The target is the outer membrane protein assembly factor BamE, from Pseudomonadota.

Target sequence: MSPRPLAFVAAMCALLAACAGYDGRGLKPGTSTAAEVTASMGEPAMRWREADGSQVLAFPRGPEGAHTFMVRIGADGRLQHIGNVLDERVFARIAAGDTQEKVLRLIGPPTPHWTAYFAARDELVWEWLYCDGGGQLARFDVLFDGTTQRVRSTLSRPDYRGPDGAVPPCGRIPSAP

Starting minibinder: MLTYRTDEDFEAMSREQLIERLRELNPEDFDPEEVAAFTREDLIRNLRYRTQFSAPGWDFDAA

Here is the predicted structure of the unmutated complex.
Amino acid sequence: MSPRPLAFVAAMCALLAACAGYDGRGLKPGTSTAAEVTASMGEPAMRWREADGSQVLAFPRGPEGAHTFMVRIGADGRLQHIGNVLDERVFARIAAGDTQEKVLRLIGPPTPHWTAYFAARDELVWEWLYCDGGGQLARFDVLFDGTTQRVRSTLSRPDYRGPDGAVPPCGRIPSAP
Amino acid sequence: MLTYRTDEDFEAMSREQLIERLRELNPEDFDPEEVAAFTREDLIRNLRYRTQFSAPGWDFDAA
Repeated sequence: MSPRPLAFVAAMCALLAACAGYDGRGLKPGTSTAAEVTASMGEPAMRWREADGSQVLAFPRGPEGAHTFMVRIGADGRLQHIGNVLDERVFARIAAGDTQEKVLRLIGPPTPHWTAYFAARDELVWEWLYCDGGGQLARFDVLFDGTTQRVRSTLSRPDYRGPDGAVPPCGRIPSAP
Repeated sequence: MLTYRTDEDFEAMSREQLIERLRELNPEDFDPEEVAAFTREDLIRNLRYRTQFSAPGWDFDAA
């Protein structure tokens, strides 16, 4: 048997393992531990430790990806749930008057370096890259009052970064210039 | 109130360094005419906000 078929199989397995780290594929609710979650998905950007001993971990994938995975670990140290939170149904739970802490707990941190402050309006904007229900890249903005740091409004908009200002599909995220 | 979590010392930078840093962090969202109107305070505030979530490891305890 030639070594090329074995090397090709090994390369394919490595690519699948790298994909598994993105969304935690291969982890098993009820079985996998917190250590196995971090070994697979990397260091979480954020962790919430609950009074009952459970925890939630945030794994944002932007700007290279269009997802943020929230992982719940039970008090027994076992994985309970992995799910993407950059979803219009979750966004709808954010309302005027909400705190920054609530927004982070719902959808994780905004895309790094995309935050902007507008002094004329005293307004802080957090922005996420996400995949809309039609398979197109979109951006979700949360606009905060710059003094109270409470939500003023939210909006979604298409990600007009494709050729001639078209909206890219979720599988073709443009590279930053 | 969330804490500021970057090691960069923006207070020690010149205006030109602050503007260049702002461009480097997000060149897609850089408008030189808009930025030319920013005060030094605005430049530093923008840079602090843009770098707030650059590092992982935020830890929120119940108690």

All structures and changes in binding described here are computed predictions, and none has been confirmed by measurement.

How are the binder edits E28D and R45F predicted to change binding?

Result: They erode predicted binding, so the starting design remains the current lead. The binder's loop residue E28 forms salt bridges with target R139 and R161. Aspartate keeps the charge but makes no steady contact, probably because it is too short. In helix 3, F45 still rests against target Y117 but cannot form the hydrogen bond arginine does. New backbone hydrogen bonds elsewhere apparently do not compensate.

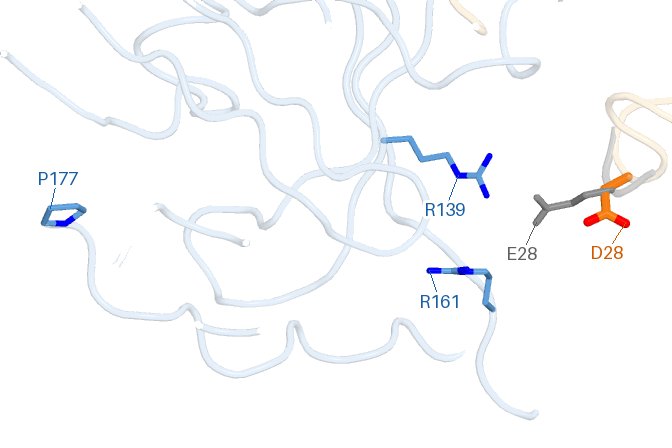
E28D beside target R139 and R161, with the old side chain in gray, the new one in orange and target residues in blue. The close-ups each come from a single predicted structure, whose polar contacts are dashed; some don't hold up in repeat predictions, and the text doesn't count them.

Would the binder be expected to bind better or worse after N26Q, R45F, F53L and W58F?

Result: Much worse, by prediction. The mutant cannot be placed on the target reliably, so its contacts are unknown. In the current lead, binder F53 sits among target M46, L104, P109, P110 and W126, a hydrophobic pocket that leucine might underfill. The edits also replace binder N26, which hydrogen-bonds to the target's H113 backbone, R45 at target Y117, and W58 at target M46. Any of them could contribute.

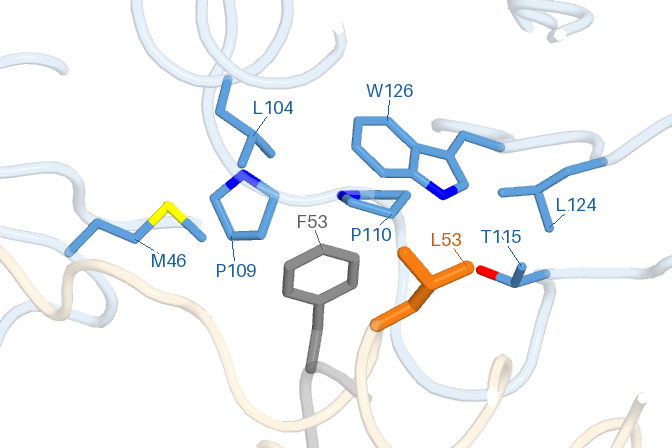
F53L, laid onto the earlier design's pose, among target M46, L104, P109, P110 and W126.

Say we engineer L2I, E34D, R50K and D59E into the binder. Is the prediction a gain, a loss or no real change?

Result: A predicted gain, and this mutant becomes the current lead with all four edits. Near the binder's N-terminus, I2 touches target E101 and L104, whereas leucine touches Q100, L104 and W126. K50 in helix 3 preserves arginine's packing on target H113 and its hydrogen bond to the T115 backbone. Position 34 has little contact either way.

On the binder's strand, E59 trades a salt bridge with target R49 for packing against R47. Other models of this same design show it bridging both arginines, so the longer acid's reach may help. Still, binder S54 loses its hydrogen bond to target H113, and the contacts do not clearly explain the gain.

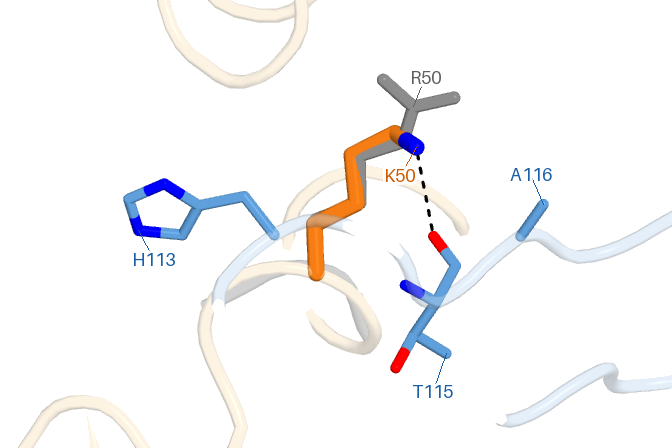
R50K next to target H113, T115 and A116.

Are I2L, Y49R, K50H and W58F good or bad news for predicted binding?

Result: Bad news, with a large predicted drop. Binder L2 recovers its original contacts, F58 keeps tryptophan's, and H50 still hydrogen-bonds to the target's T115 backbone. The binder's new R49, in helix 3, lies against target Y117 and L124 as tyrosine does, but puts a charge on a largely hydrophobic patch. That may be costly, as may neighbouring binder R45 losing its hold on target Y117.

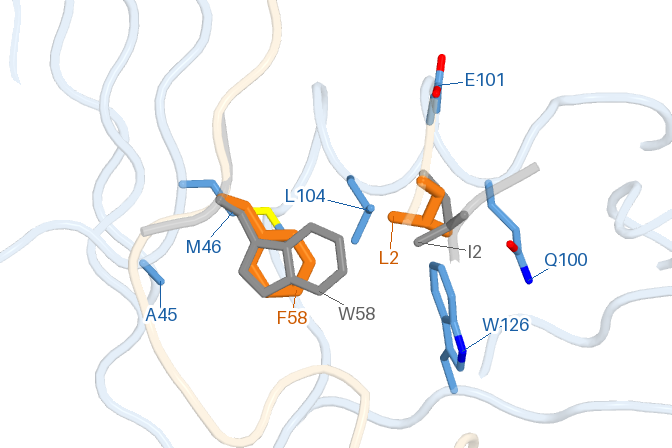
I2L and W58F with target A45, M46, Q100, E101, L104 and W126.

Suppose someone swaps in D42V and S54N. Would that be a predicted upgrade or downgrade?

Result: A predicted upgrade, so both edits carry forward into the current lead. In binder helix 3, D42 only grazes target A119, while V42 packs against it. A small hydrophobic side chain plausibly suits alanine's methyl group better than a carboxylate does. In the loop after that helix, N54 hydrogen-bonds to target H113, which serine now hardly reaches. Both contacts look useful, but their effects cannot be separated.

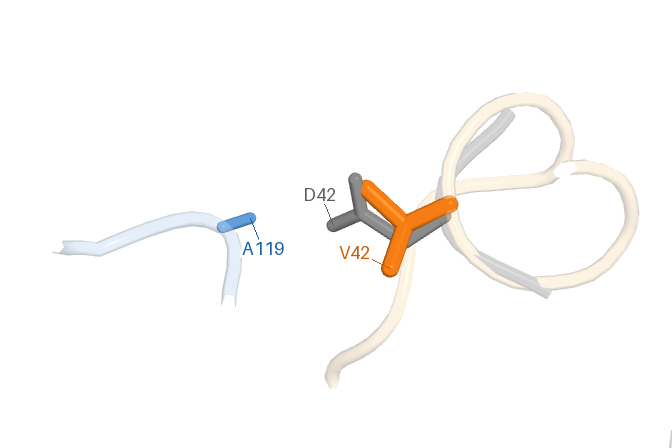
D42V beside target A119.

Briefly, what do R45Q, Y49L, P56Q and E59M do to predicted binding?

Result: They erode it sharply in the prediction. Binder Q45 stays against target Y117 but loses the hydrogen bond, and L49 touches target Y117 and L124 without an aromatic ring. M59 lies along target R47 and R49 but, being neutral, gives up glutamate's salt bridges. Binder E28 also loses its bridge to target R161, while position 56 stays peripheral. The lost polar contacts are a plausible cause.

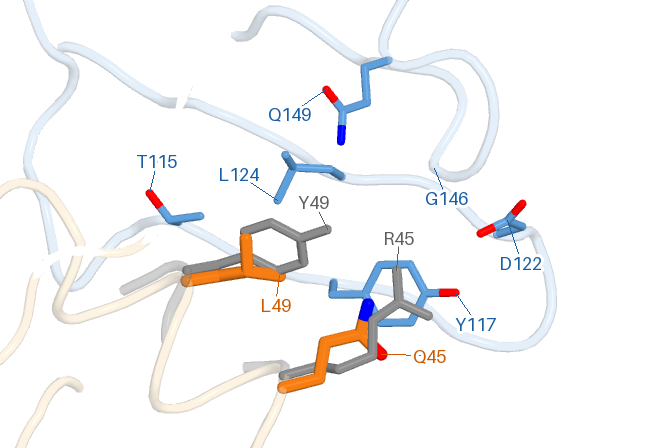
Y49L and R45Q near target T115, Y117, D122 and L124.

Would binding be predicted to get better or worse after F60Y and D61N?

Result: Far worse, according to the model. Binder F60 pairs its backbone with target R47 and R49 on a target strand, and lays its ring on M46 and W48. Tyrosine keeps the pairing and the W48 contact, but exchanges M46 for E101, perhaps because its hydroxyl needs more polar surroundings. Binder position 61 only brushes target R49 either way, though removing a negative charge near arginine could also matter.

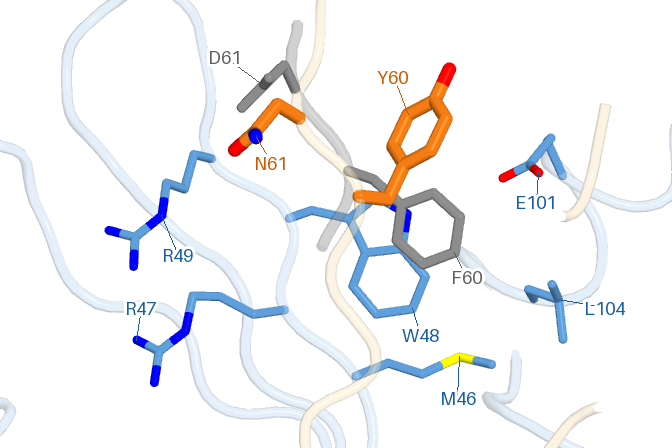
F60Y and D61N beside target M46, R47, W48, R49 and E101.

Say we build Y49M and F60V into the binder. Does the model give a gain, a loss or no real change?

Result: A predicted loss. Flexible binder M49 keeps target Y117 and L124 and adds T115 and A116, yet the wider contact is not enough. The smaller V60 holds the strand pairing and target W48 but no longer reaches M46. Elsewhere, the links from binder E28 to target R161 and binder V42 to target A119 disappear, as does binder R45's hydrogen bond. Both edited sites may prefer a ring.

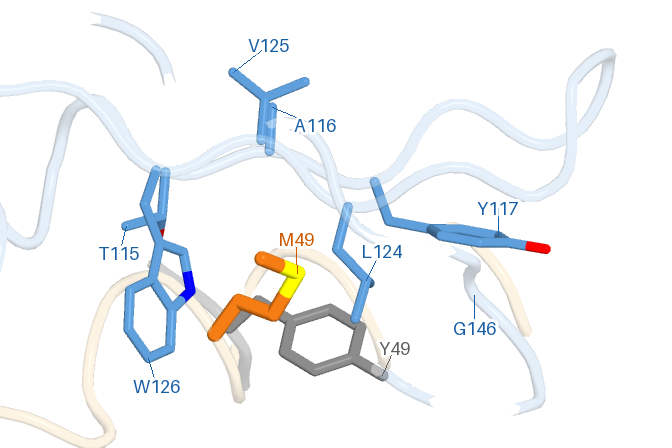
Y49M among target T115, A116, Y117 and L124.

Does the pair L25K and Y49K spell good or bad news for modelled binding?

Result: Bad news, as modelled binding falls steeply and no dependable bound structure emerges. In the current lead, L25 in binder helix 1 leans on target H113, and binder Y49 covers target Y117 and L124. Charged lysines probably suit these packing roles poorly, although either edit could account for the drop.

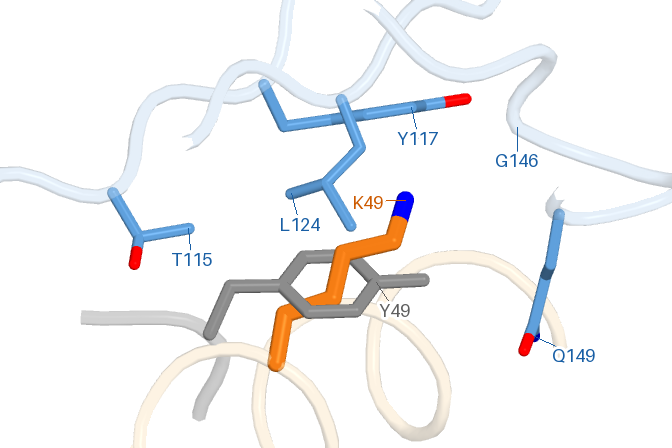
Y49K near target T115, Y117 and L124.

Suppose Y49E and K50H go in. Is that an upgrade or a downgrade for predicted binding?

Result: A large predicted downgrade. Binder E49 still touches target L124 but leaves Y117. H50 hydrogen-bonds to the target backbone at H113 and T115, without lysine's packing on H113. Binder E28 loses its salt bridges, and binder R45 its hydrogen bond. Mutants with either charge at binder position 49 fare poorly, suggesting that the site wants an uncharged surface.

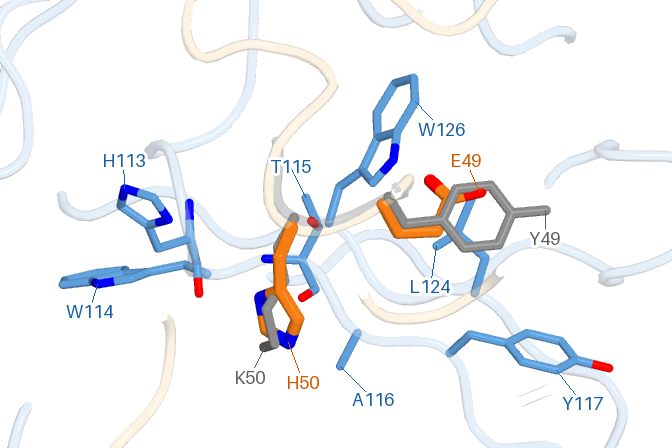
Y49E and K50H with target H113, T115, Y117 and L124.

In short, how should L25V, K50R, W58Y and D61E change binding, going by the model?

Result: They weaken predicted binding greatly. Binder V25 still meets target H113, Y58 retains the strand pairing and target M46, and E61 packs against target R49. Binder R50 shifts its packing from target H113 to T115 and A116, and binder E28 loses its bridge to target R161. With so much preserved, the contacts do not account for the size of the drop.

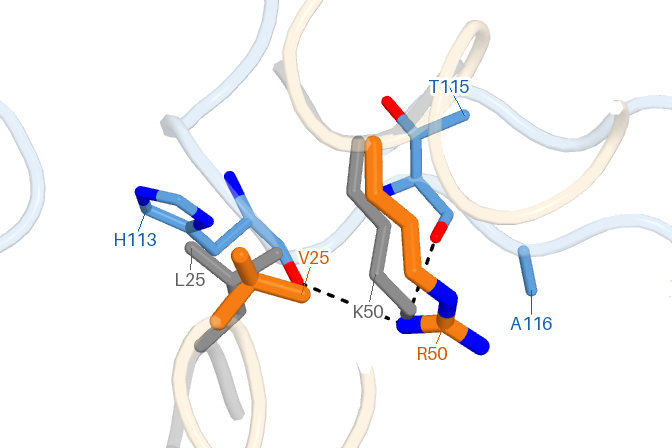
K50R and L25V beside target H113, T115 and A116.

Would the binder be predicted to bind better or worse with I2L, N26R, K50R and W58Y?

Result: Much worse, the model says. Binder R50 and Y58 keep their predecessors' contacts, but L2 makes no steady one. Binder R26 gives up asparagine's hydrogen bond to the target's H113 backbone and engages W114 and E127 instead. Its salt bridge with E127 brings a positive charge close to target R139, and binder E28 loses its bridges to R139 and R161. The new charge pair may come at the expense of more valuable ones.

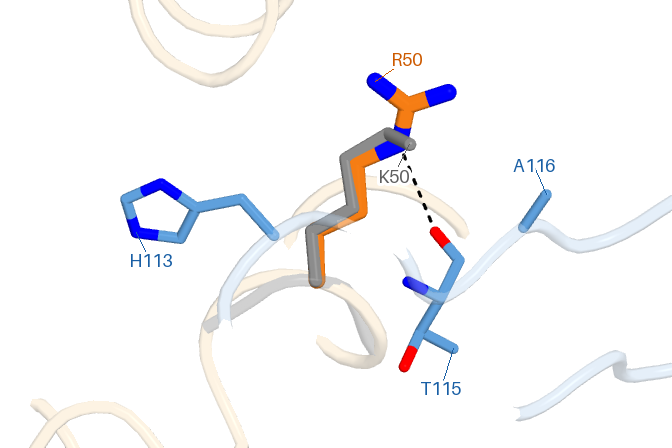
K50R alongside target H113, T115 and A116.

Say we introduce G57W and F60I. Is that a gain, a loss or no real change in predicted binding?

Result: A large predicted loss. Binder G57, just before the strand, scarcely touches the target, whereas tryptophan packs on target P44, A45 and R47. I60 keeps the strand pairing but, like valine, misses target M46. Binder K50 and N54 both lose hydrogen bonds to target H113. Bulk in place of glycine may distort the loop, though the edit at 60 could equally be responsible.

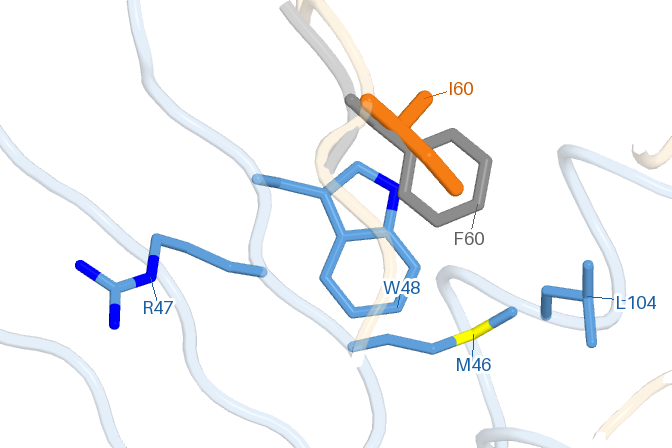
F60I near target M46, R47, W48 and L104.

For predicted binding, are F53M and F60Y good news or bad?

Result: Bad news, since predicted binding suffers badly and the mutant has no trustworthy placement on the target. Both original binder phenylalanines touch target M46, F53 from within the pocket and F60 from the strand. Changing them together may undermine this shared hydrophobic patch. F60Y also appears in an earlier poor mutant, so F53M cannot be singled out.

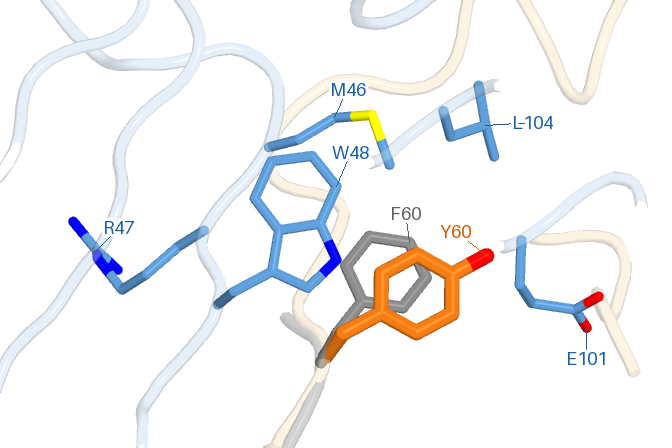
F60Y beside target M46, W48, E101 and L104.

Suppose someone puts in F53M, E59D, D61K and A62I. Would the model call that an upgrade or a downgrade?

Result: A major predicted downgrade. Binder M53 touches the same pocket residues as phenylalanine, though perhaps less snugly. The shorter D59 loses the salt bridges to target R47 and R49, and K61 adds positive charge near target R49. I62 keeps its backbone pairing but packs on target W48 instead of E50 and A51. Binder K50 and N54 also lose hydrogen bonds to target H113. A poorer charge match along the strand is one plausible cause.

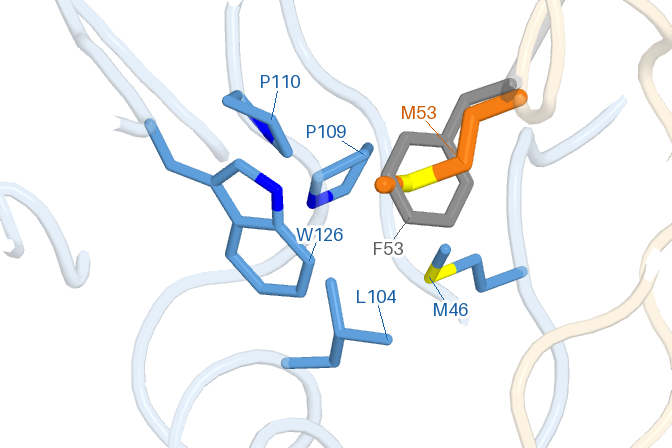
F53M among target M46, L104, P109, P110 and W126.

Put briefly, how do N54H and G57I affect predicted binding?

Result: They erode predicted binding severely. Binder H54 makes no steady contact, forfeiting asparagine's hydrogen bond to target H113. I57 packs on target P44, M46 and R47, but binder F53 slips off target P109 and binder K50 loses its backbone bond to target H113. As with tryptophan at 57, added packing accompanies losses nearby, hinting that the loop benefits from glycine's flexibility.

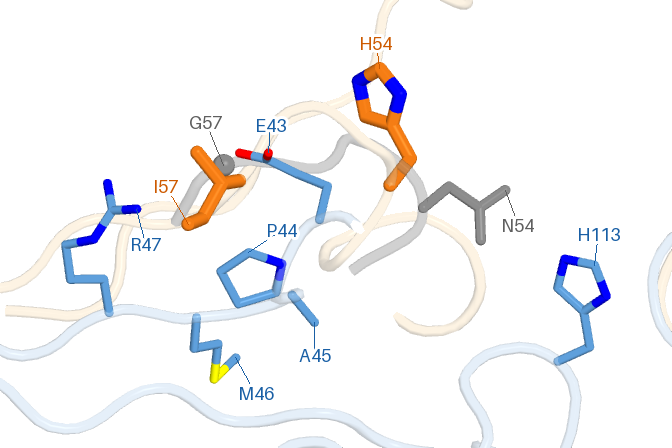
G57I and N54H near target P44, M46, R47 and H113.

The best design overall carries L2I, E34D, D42V, R50K, S54N and D59E. It is predicted to bind better than the starting design, with a confidently modelled interface.

Final sequence: MITYRTDEDFEAMSREQLIERLRELNPEDFDPEDVAAFTREVLIRNLRYKTQFNAPGWEFDAA

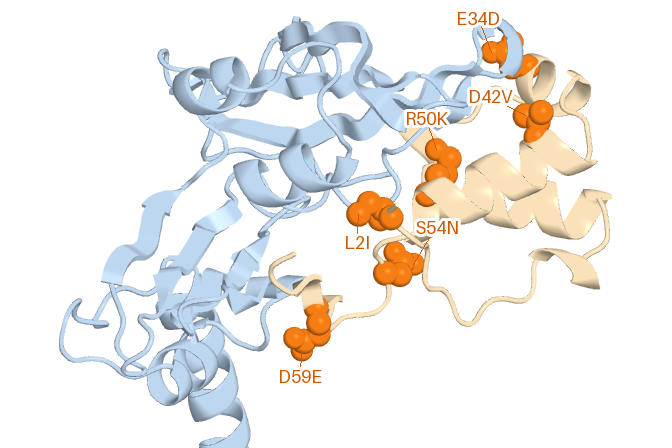
The whole final complex, with the target in pale blue, the binder in pale orange and side chains that differ from the start as orange spheres.

Because every mutant combines edits, what this target wants at any single position remains an inference. The predictions favor an aromatic core: binder F53 in the pocket of target M46, L104, P109, P110 and W126, binder Y49 over target Y117 and L124, and binder W58 and F60 on a strand paired with target A45, R47 and R49. They also favor glutamates at binder 28 and 59, long enough to reach target R139 and R161, and R47 and R49, respectively.

Around target H113 to Y117, the favored binder offers hydrogen bonds from N26, R45, N46, K50 and N54, with packing from L25. At the edges, hydrophobic I2 and V42 meet target L104 and A119. The predictions argue against charge at binder 49, replacing either core phenylalanine, bulk at 57, shorter acids at 28 or 59, and extra positive charge near the target's arginines.